The target is an isochorismatase family hydrolase from Campylobacter.

Target sequence: MQKQALFESKDCLLICIDIQEKLLPVMYNKEIILKNANILLEAARLFRLKALVSEQYPKGLGNTHSSIEFKTISKFEDFDEQDTHLQCLCLEKISFSIFNDEKIVKVIKESGCKKLIVFGIESHVCVLQSLIHALEHGYELYAIEDAMGSRSKENHDNALSFLRQKGVNIINTESFLFGLMIDAKEANFKSISALIK

Starting minibinder sequence: MPRSPRSQRALERARRSLRDGSEDALDDAFDFVDEVEKQTGLTADDFAAFFDEVLEDVEDPDLLFLVRYFWSFFIDAFRMRR

All structures and binding outcomes described here are computed rather than measured.

## Round 1: F70M and F78V

In binder helix 4, F70 lies against target Q56, Y57, L61 and I94, while F78 makes no lasting target contact. Predicted engagement of the target intensifies, and the variant becomes the template. M70 keeps only target Y57 and L61, and V78 stays off the interface. Flexible methionine may fit this patch better than a rigid ring, but either mutation could be responsible.

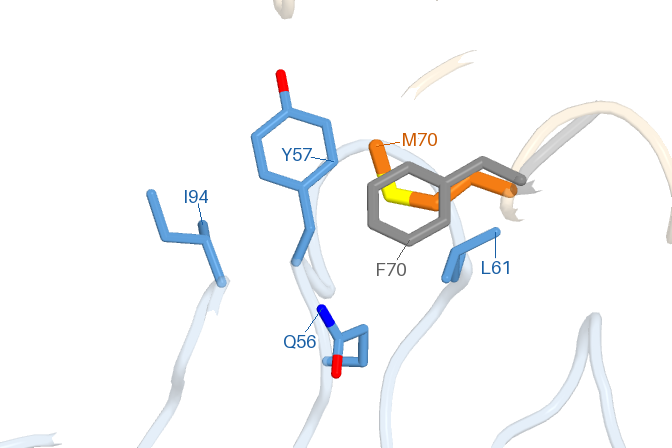
F70M beside target Q56, Y57, L61 and I94, with the old side chain gray, the new one orange and target residues blue. Throughout, dashed lines are the polar contacts of just the one model drawn; the description keeps to bonds found in a majority of the models.

## Round 2: L26V and Y69W

L26, in binder helix 2, touches target Y57 and forms a backbone hydrogen bond with it. Y69, in helix 4, rests against target F96 and V125 and hydrogen-bonds to E122. The variant's modelled grip loosens, so the template stands. The valine preserves leucine's contacts, while W69 adds target Q56 but gives up the E122 bond, a possible cause of the decline.

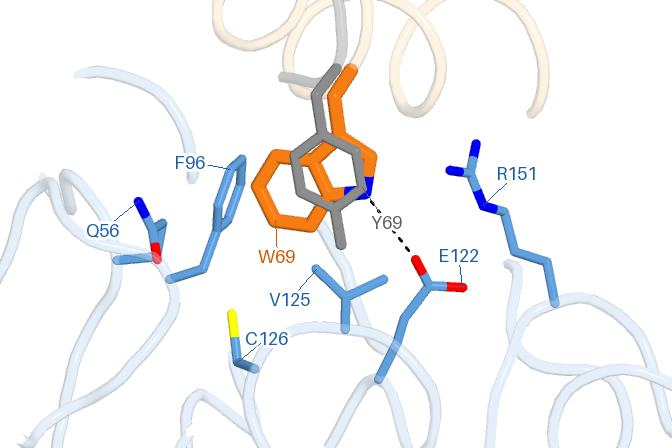
Y69W with target Q56, F96, E122 and V125.

## Round 3: Y69Q and M80V

Binder Y69 spans target F96, V125 and E122, and M80, further along helix 4, covers target P25 and V26. According to the prediction, the variant binds far worse than the template. Q69 retains only target F96, V80 merely grazes target V26, and binder L66 leaves F96. Both replacements probably bury too little nonpolar surface.

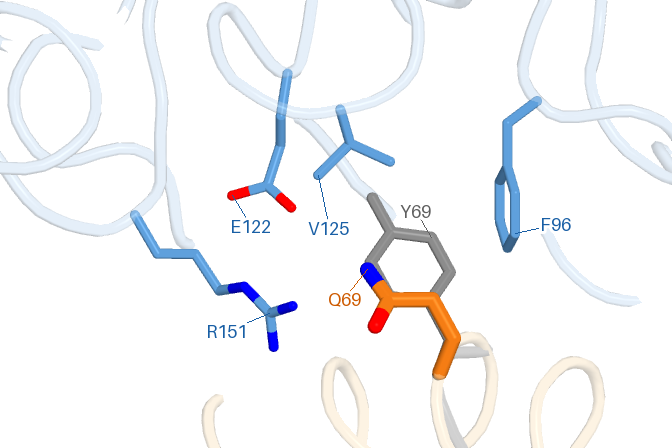
Y69Q with target F96, E122 and V125.

## Round 4: L66F and M80K

In helix 4, L66 contacts target F96, and M80 contacts target P25 and V26. Predicted affinity worsens. F66 additionally reaches target I94, but K80 loses target P25. A charged lysine may suit this nonpolar patch poorly, although its effect cannot be separated from that of L66F.

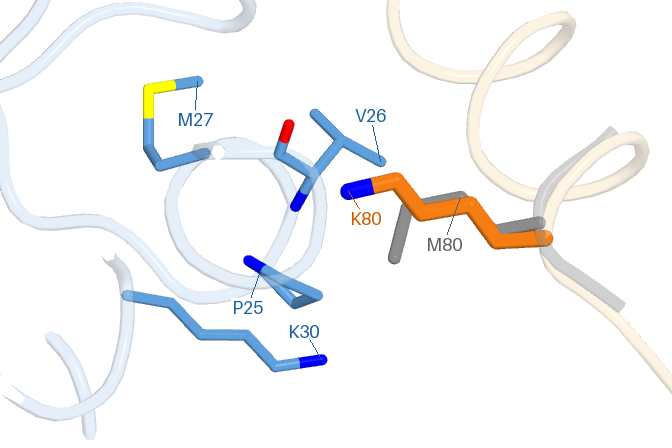
M80K with target P25, V26, M27 and K30.

## Round 5: Y69V and A77L

Binder Y69 meets target F96, V125 and E122, whereas A77, in the same helix, only brushes target V26. Computed engagement wanes sharply. L77 now reaches target K22, P25 and V26, but V69 holds only target F96. The added contacts may fail to offset the missing tyrosine ring and hydroxyl.

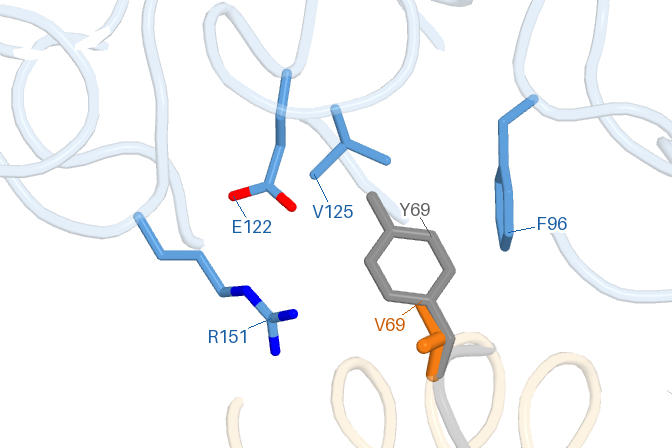
Y69V with target F96, E122 and V125.

## Round 6: S72T and F73Y

In helix 4, S72 hydrogen-bonds to target R151, and F73 sits among target L23, V26, M27, E122 and R151. The predicted grip loosens. Both replacements keep these contacts, and Y73 adds a hydrogen bond to target E122. However, binder F30 loses target L61 and binder L66 loses target F96, suggesting that the extra bulk shifts the binder.

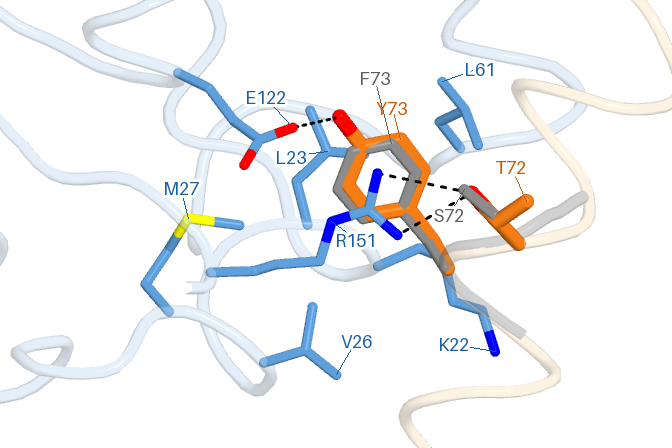
S72T and F73Y with target L23, V26, M27, E122 and R151.

## Round 7: L26Y and F73Y

Binder L26 adjoins target Y57, and F73 fills the site around target L23, V26 and M27. The variant is predicted to bind worse than the template. Y26 adds target I94, while Y73 again bonds to target E122 but loses M27. Burying a hydroxyl here may cost more than its bond returns, though neither round isolates F73Y.

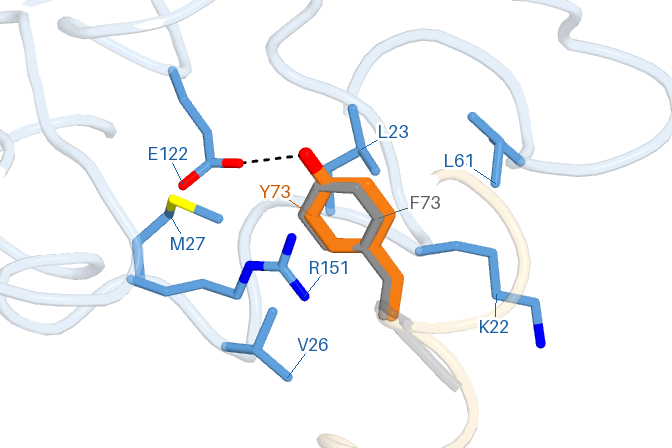
F73Y with target L23, V26, M27, E122 and R151.

## Round 8: Y69H and D76E

Binder Y69 bonds to target E122, while D76, also in helix 4, touches target V26 and forms a salt bridge with R151. Expected affinity falls. H69 keeps target F96 and V125, and E76 keeps target V26, but both polar links vanish. Side-chain length seems to matter even when a ring or charge is preserved.

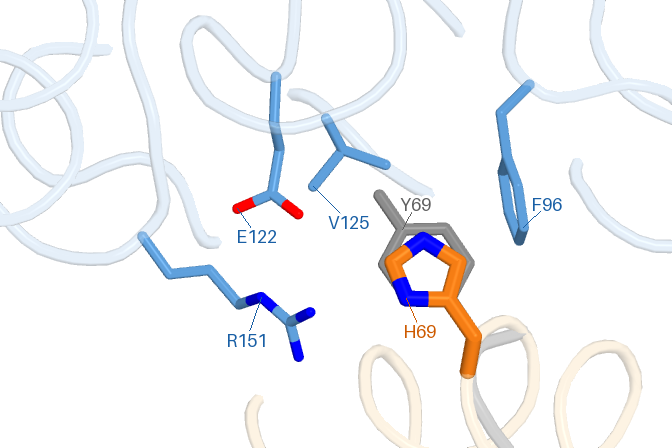
Y69H with target F96, E122 and V125.

## Round 9: D27N and F73I

D27, in helix 2, hydrogen-bonds to target Y57 and pairs with the charge of K59. Binder F73 contacts target L23, V26, M27, E122 and R151. Modelled engagement wanes. N27 keeps only its backbone bond to target Y57, and I73 loses target M27 and E122. Isoleucine probably underfills the site, and the lost salt bridge may or may not contribute.

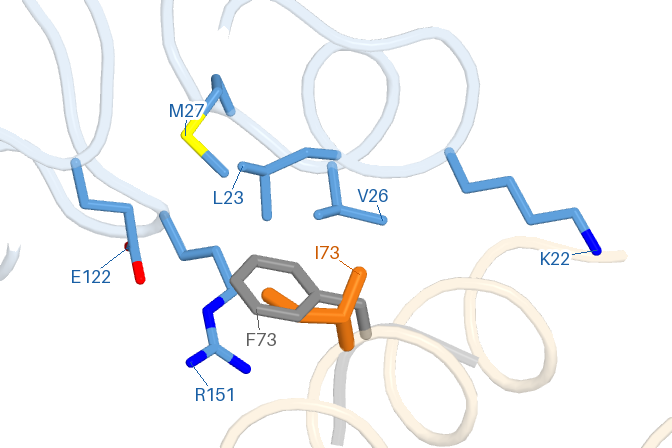
F73I with target L23, V26, M27, E122 and R151.

## Round 10: L26V and D76Y

Binder L26 bonds through its backbone to target Y57, and D76 pairs with target R151. The computed grip loosens greatly. The valine still touches Y57 but loses the bond. Y76 lies against target V26 and R151 and bonds to the arginine's backbone, likely a poor substitute for a salt bridge, although both mutations may contribute.

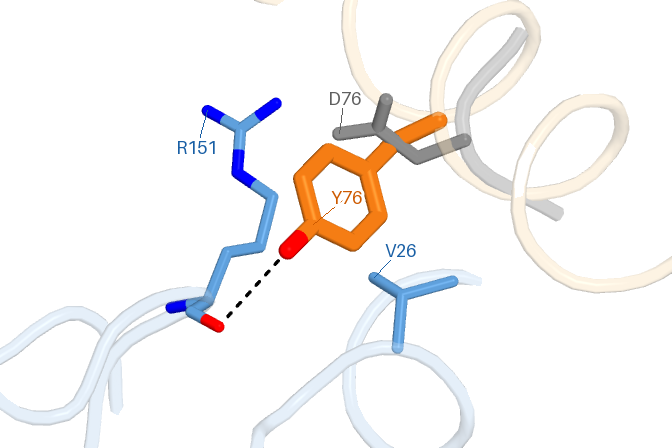
D76Y with target V26 and R151.

## Round 11: F65W and F73E

F65, in helix 4, touches target F96, and F73 occupies the site around target L23, V26 and M27. According to the prediction, the variant binds far worse than the template. It cannot be placed reliably on the target, so its contacts are unknown. Putting a charge into a largely nonpolar site is a plausible cause.

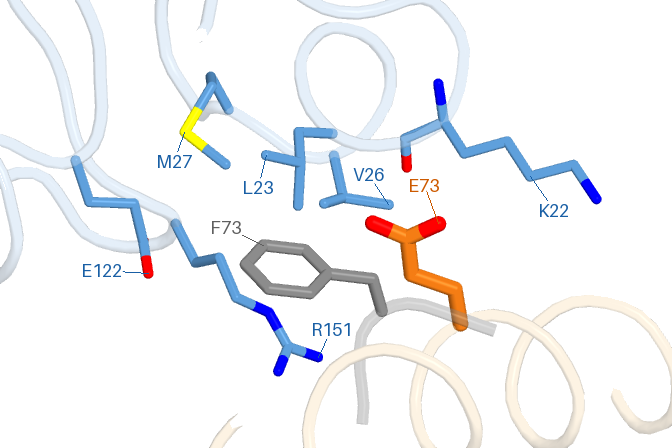
F73E with target L23, V26, M27, E122 and R151.

## Round 12: D27T and F30Y

In helix 2, D27 engages target Y57 and K59, and F30 covers target Y57, G60 and L61. Predicted affinity is roughly maintained, and the template stays. T27 keeps only the backbone bond to target Y57, Y30 loses target L61, and binder F74 loses target K22 and L61. These losses do not explain the outcome, but they suggest that the K59 salt bridge is dispensable.

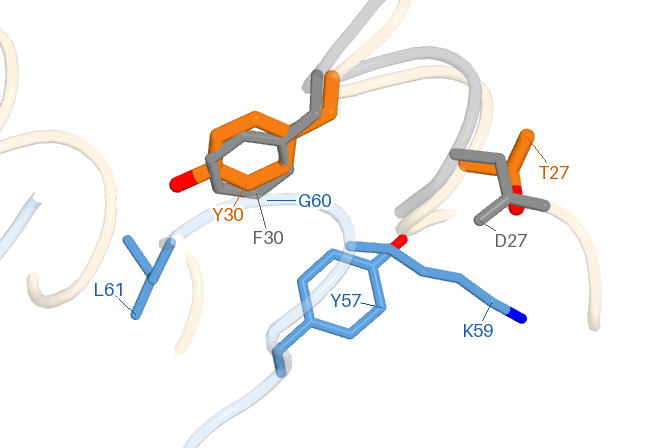
D27T and F30Y with target Y57, K59, G60 and L61.

## Round 13: L11G and F47M

Neither L11, in binder helix 1, nor F47, in helix 3, contacts the target consistently. Predicted engagement intensifies, and both mutations join the template. G11 and M47 also stay off the interface, so contacts do not explain the gain. An effect on the arrangement of the binder's helices is possible.

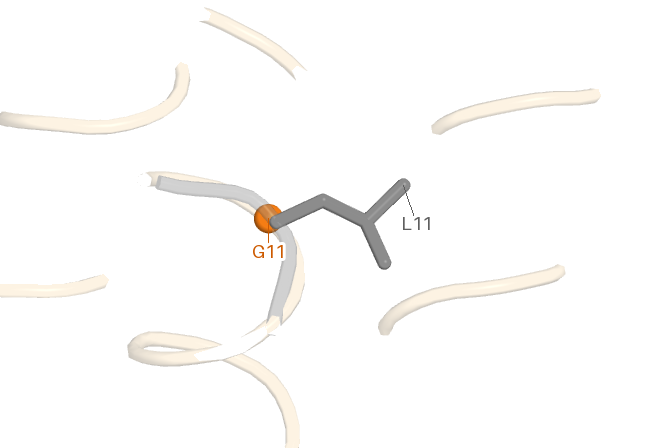
L11G, with no target residue near enough to be drawn.

## Round 14: L26V and Y69W

This pair recurs on the new template, where L26 still meets target Y57 and Y69 meets target F96, V125 and E122. The modelled grip loosens again. W69 adds target Q56 and C126 but lacks the E122 bond, and the valine loses its backbone bond to Y57. Wider contact apparently does not make up for these bonds.

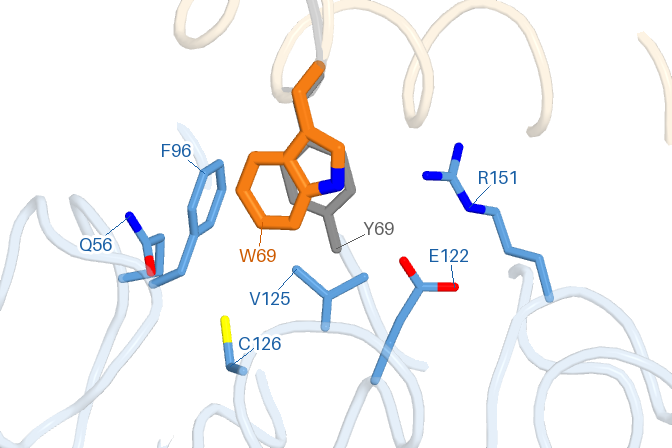
Y69W with target Q56, F96, E122, V125 and C126.

## Round 15: F65L and Y69W

Binder F65 and Y69 both touch target F96, and the tyrosine also reaches target V125 and E122. The variant is predicted to bind about as well as the template, which is retained. L65 keeps target F96, while W69 adds target Q56 and C126 and this time bonds to E122. Tryptophan may be tolerated when that bond survives, or L26V may account for the earlier declines.

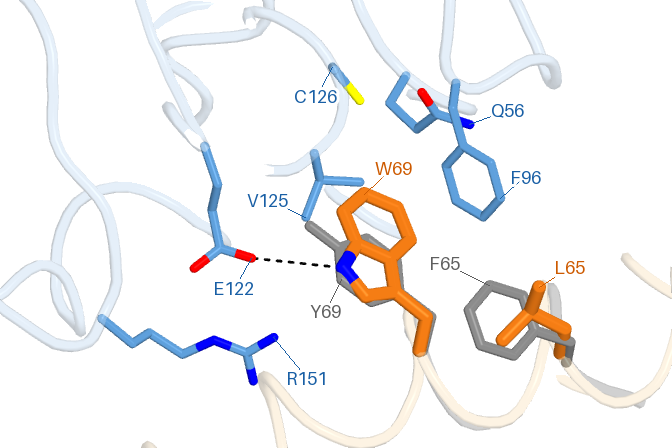
F65L and Y69W with target Q56, F96, E122, V125 and C126.

## Round 16: Y69I and F74T

In helix 4, Y69 contacts target F96, V125 and E122, and F74 lies against target K22 and L61. Expected affinity worsens markedly. I69 keeps only target F96, and T74 leaves the interface. A new salt bridge from binder D34 to target K22 seemingly cannot compensate for removing both rings.

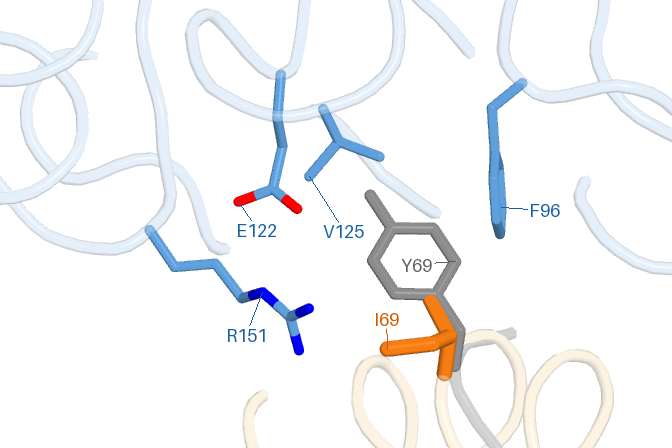
Y69I with target F96, E122 and V125.

## The final design

The best design overall is the round 13 template, which carries L11G, F47M, F70M and F78V and is predicted to bind better than the start. Its confidently modelled interface also includes a salt bridge from binder E37 to target K22.

Final sequence: MPRSPRSQRAGERARRSLRDGSEDALDDAFDFVDEVEKQTGLTADDMAAFFDEVLEDVEDPDLLFLVRYMWSFFIDAVRMRR

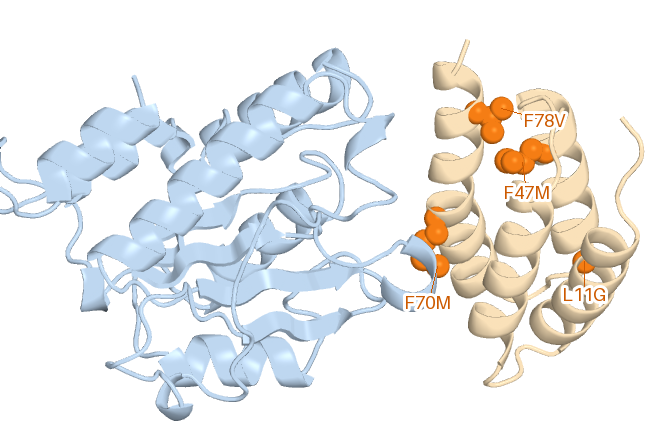
The final complex, with the target pale blue, the binder pale orange and side chains that differ from the start as orange spheres.

Because mutations came in pairs, preferences at single positions are inferences. The predictions favor an interface carried mainly by binder helix 4. Position 69 does best with a large aromatic that covers target F96 and V125 and donates a hydrogen bond to E122. Position 73 favors phenylalanine against target L23, V26 and M27, with binder S72 and D76 supplying short polar partners for target R151. Nonpolar binder residues at 65, 66, 70, 74 and 80 complete this face. In helix 2, L26 and F30 hold target Y57, while positions 27 and 30 tolerate some change.

The predictions disfavor smaller side chains at binder position 69; a charge, hydroxyl or isoleucine at 73; loss of the salt bridge at 76; and valine at 26 or valine or lysine at 80. They reward preserving the existing fit over simply adding contacts, and show that gains can also come from outside the interface.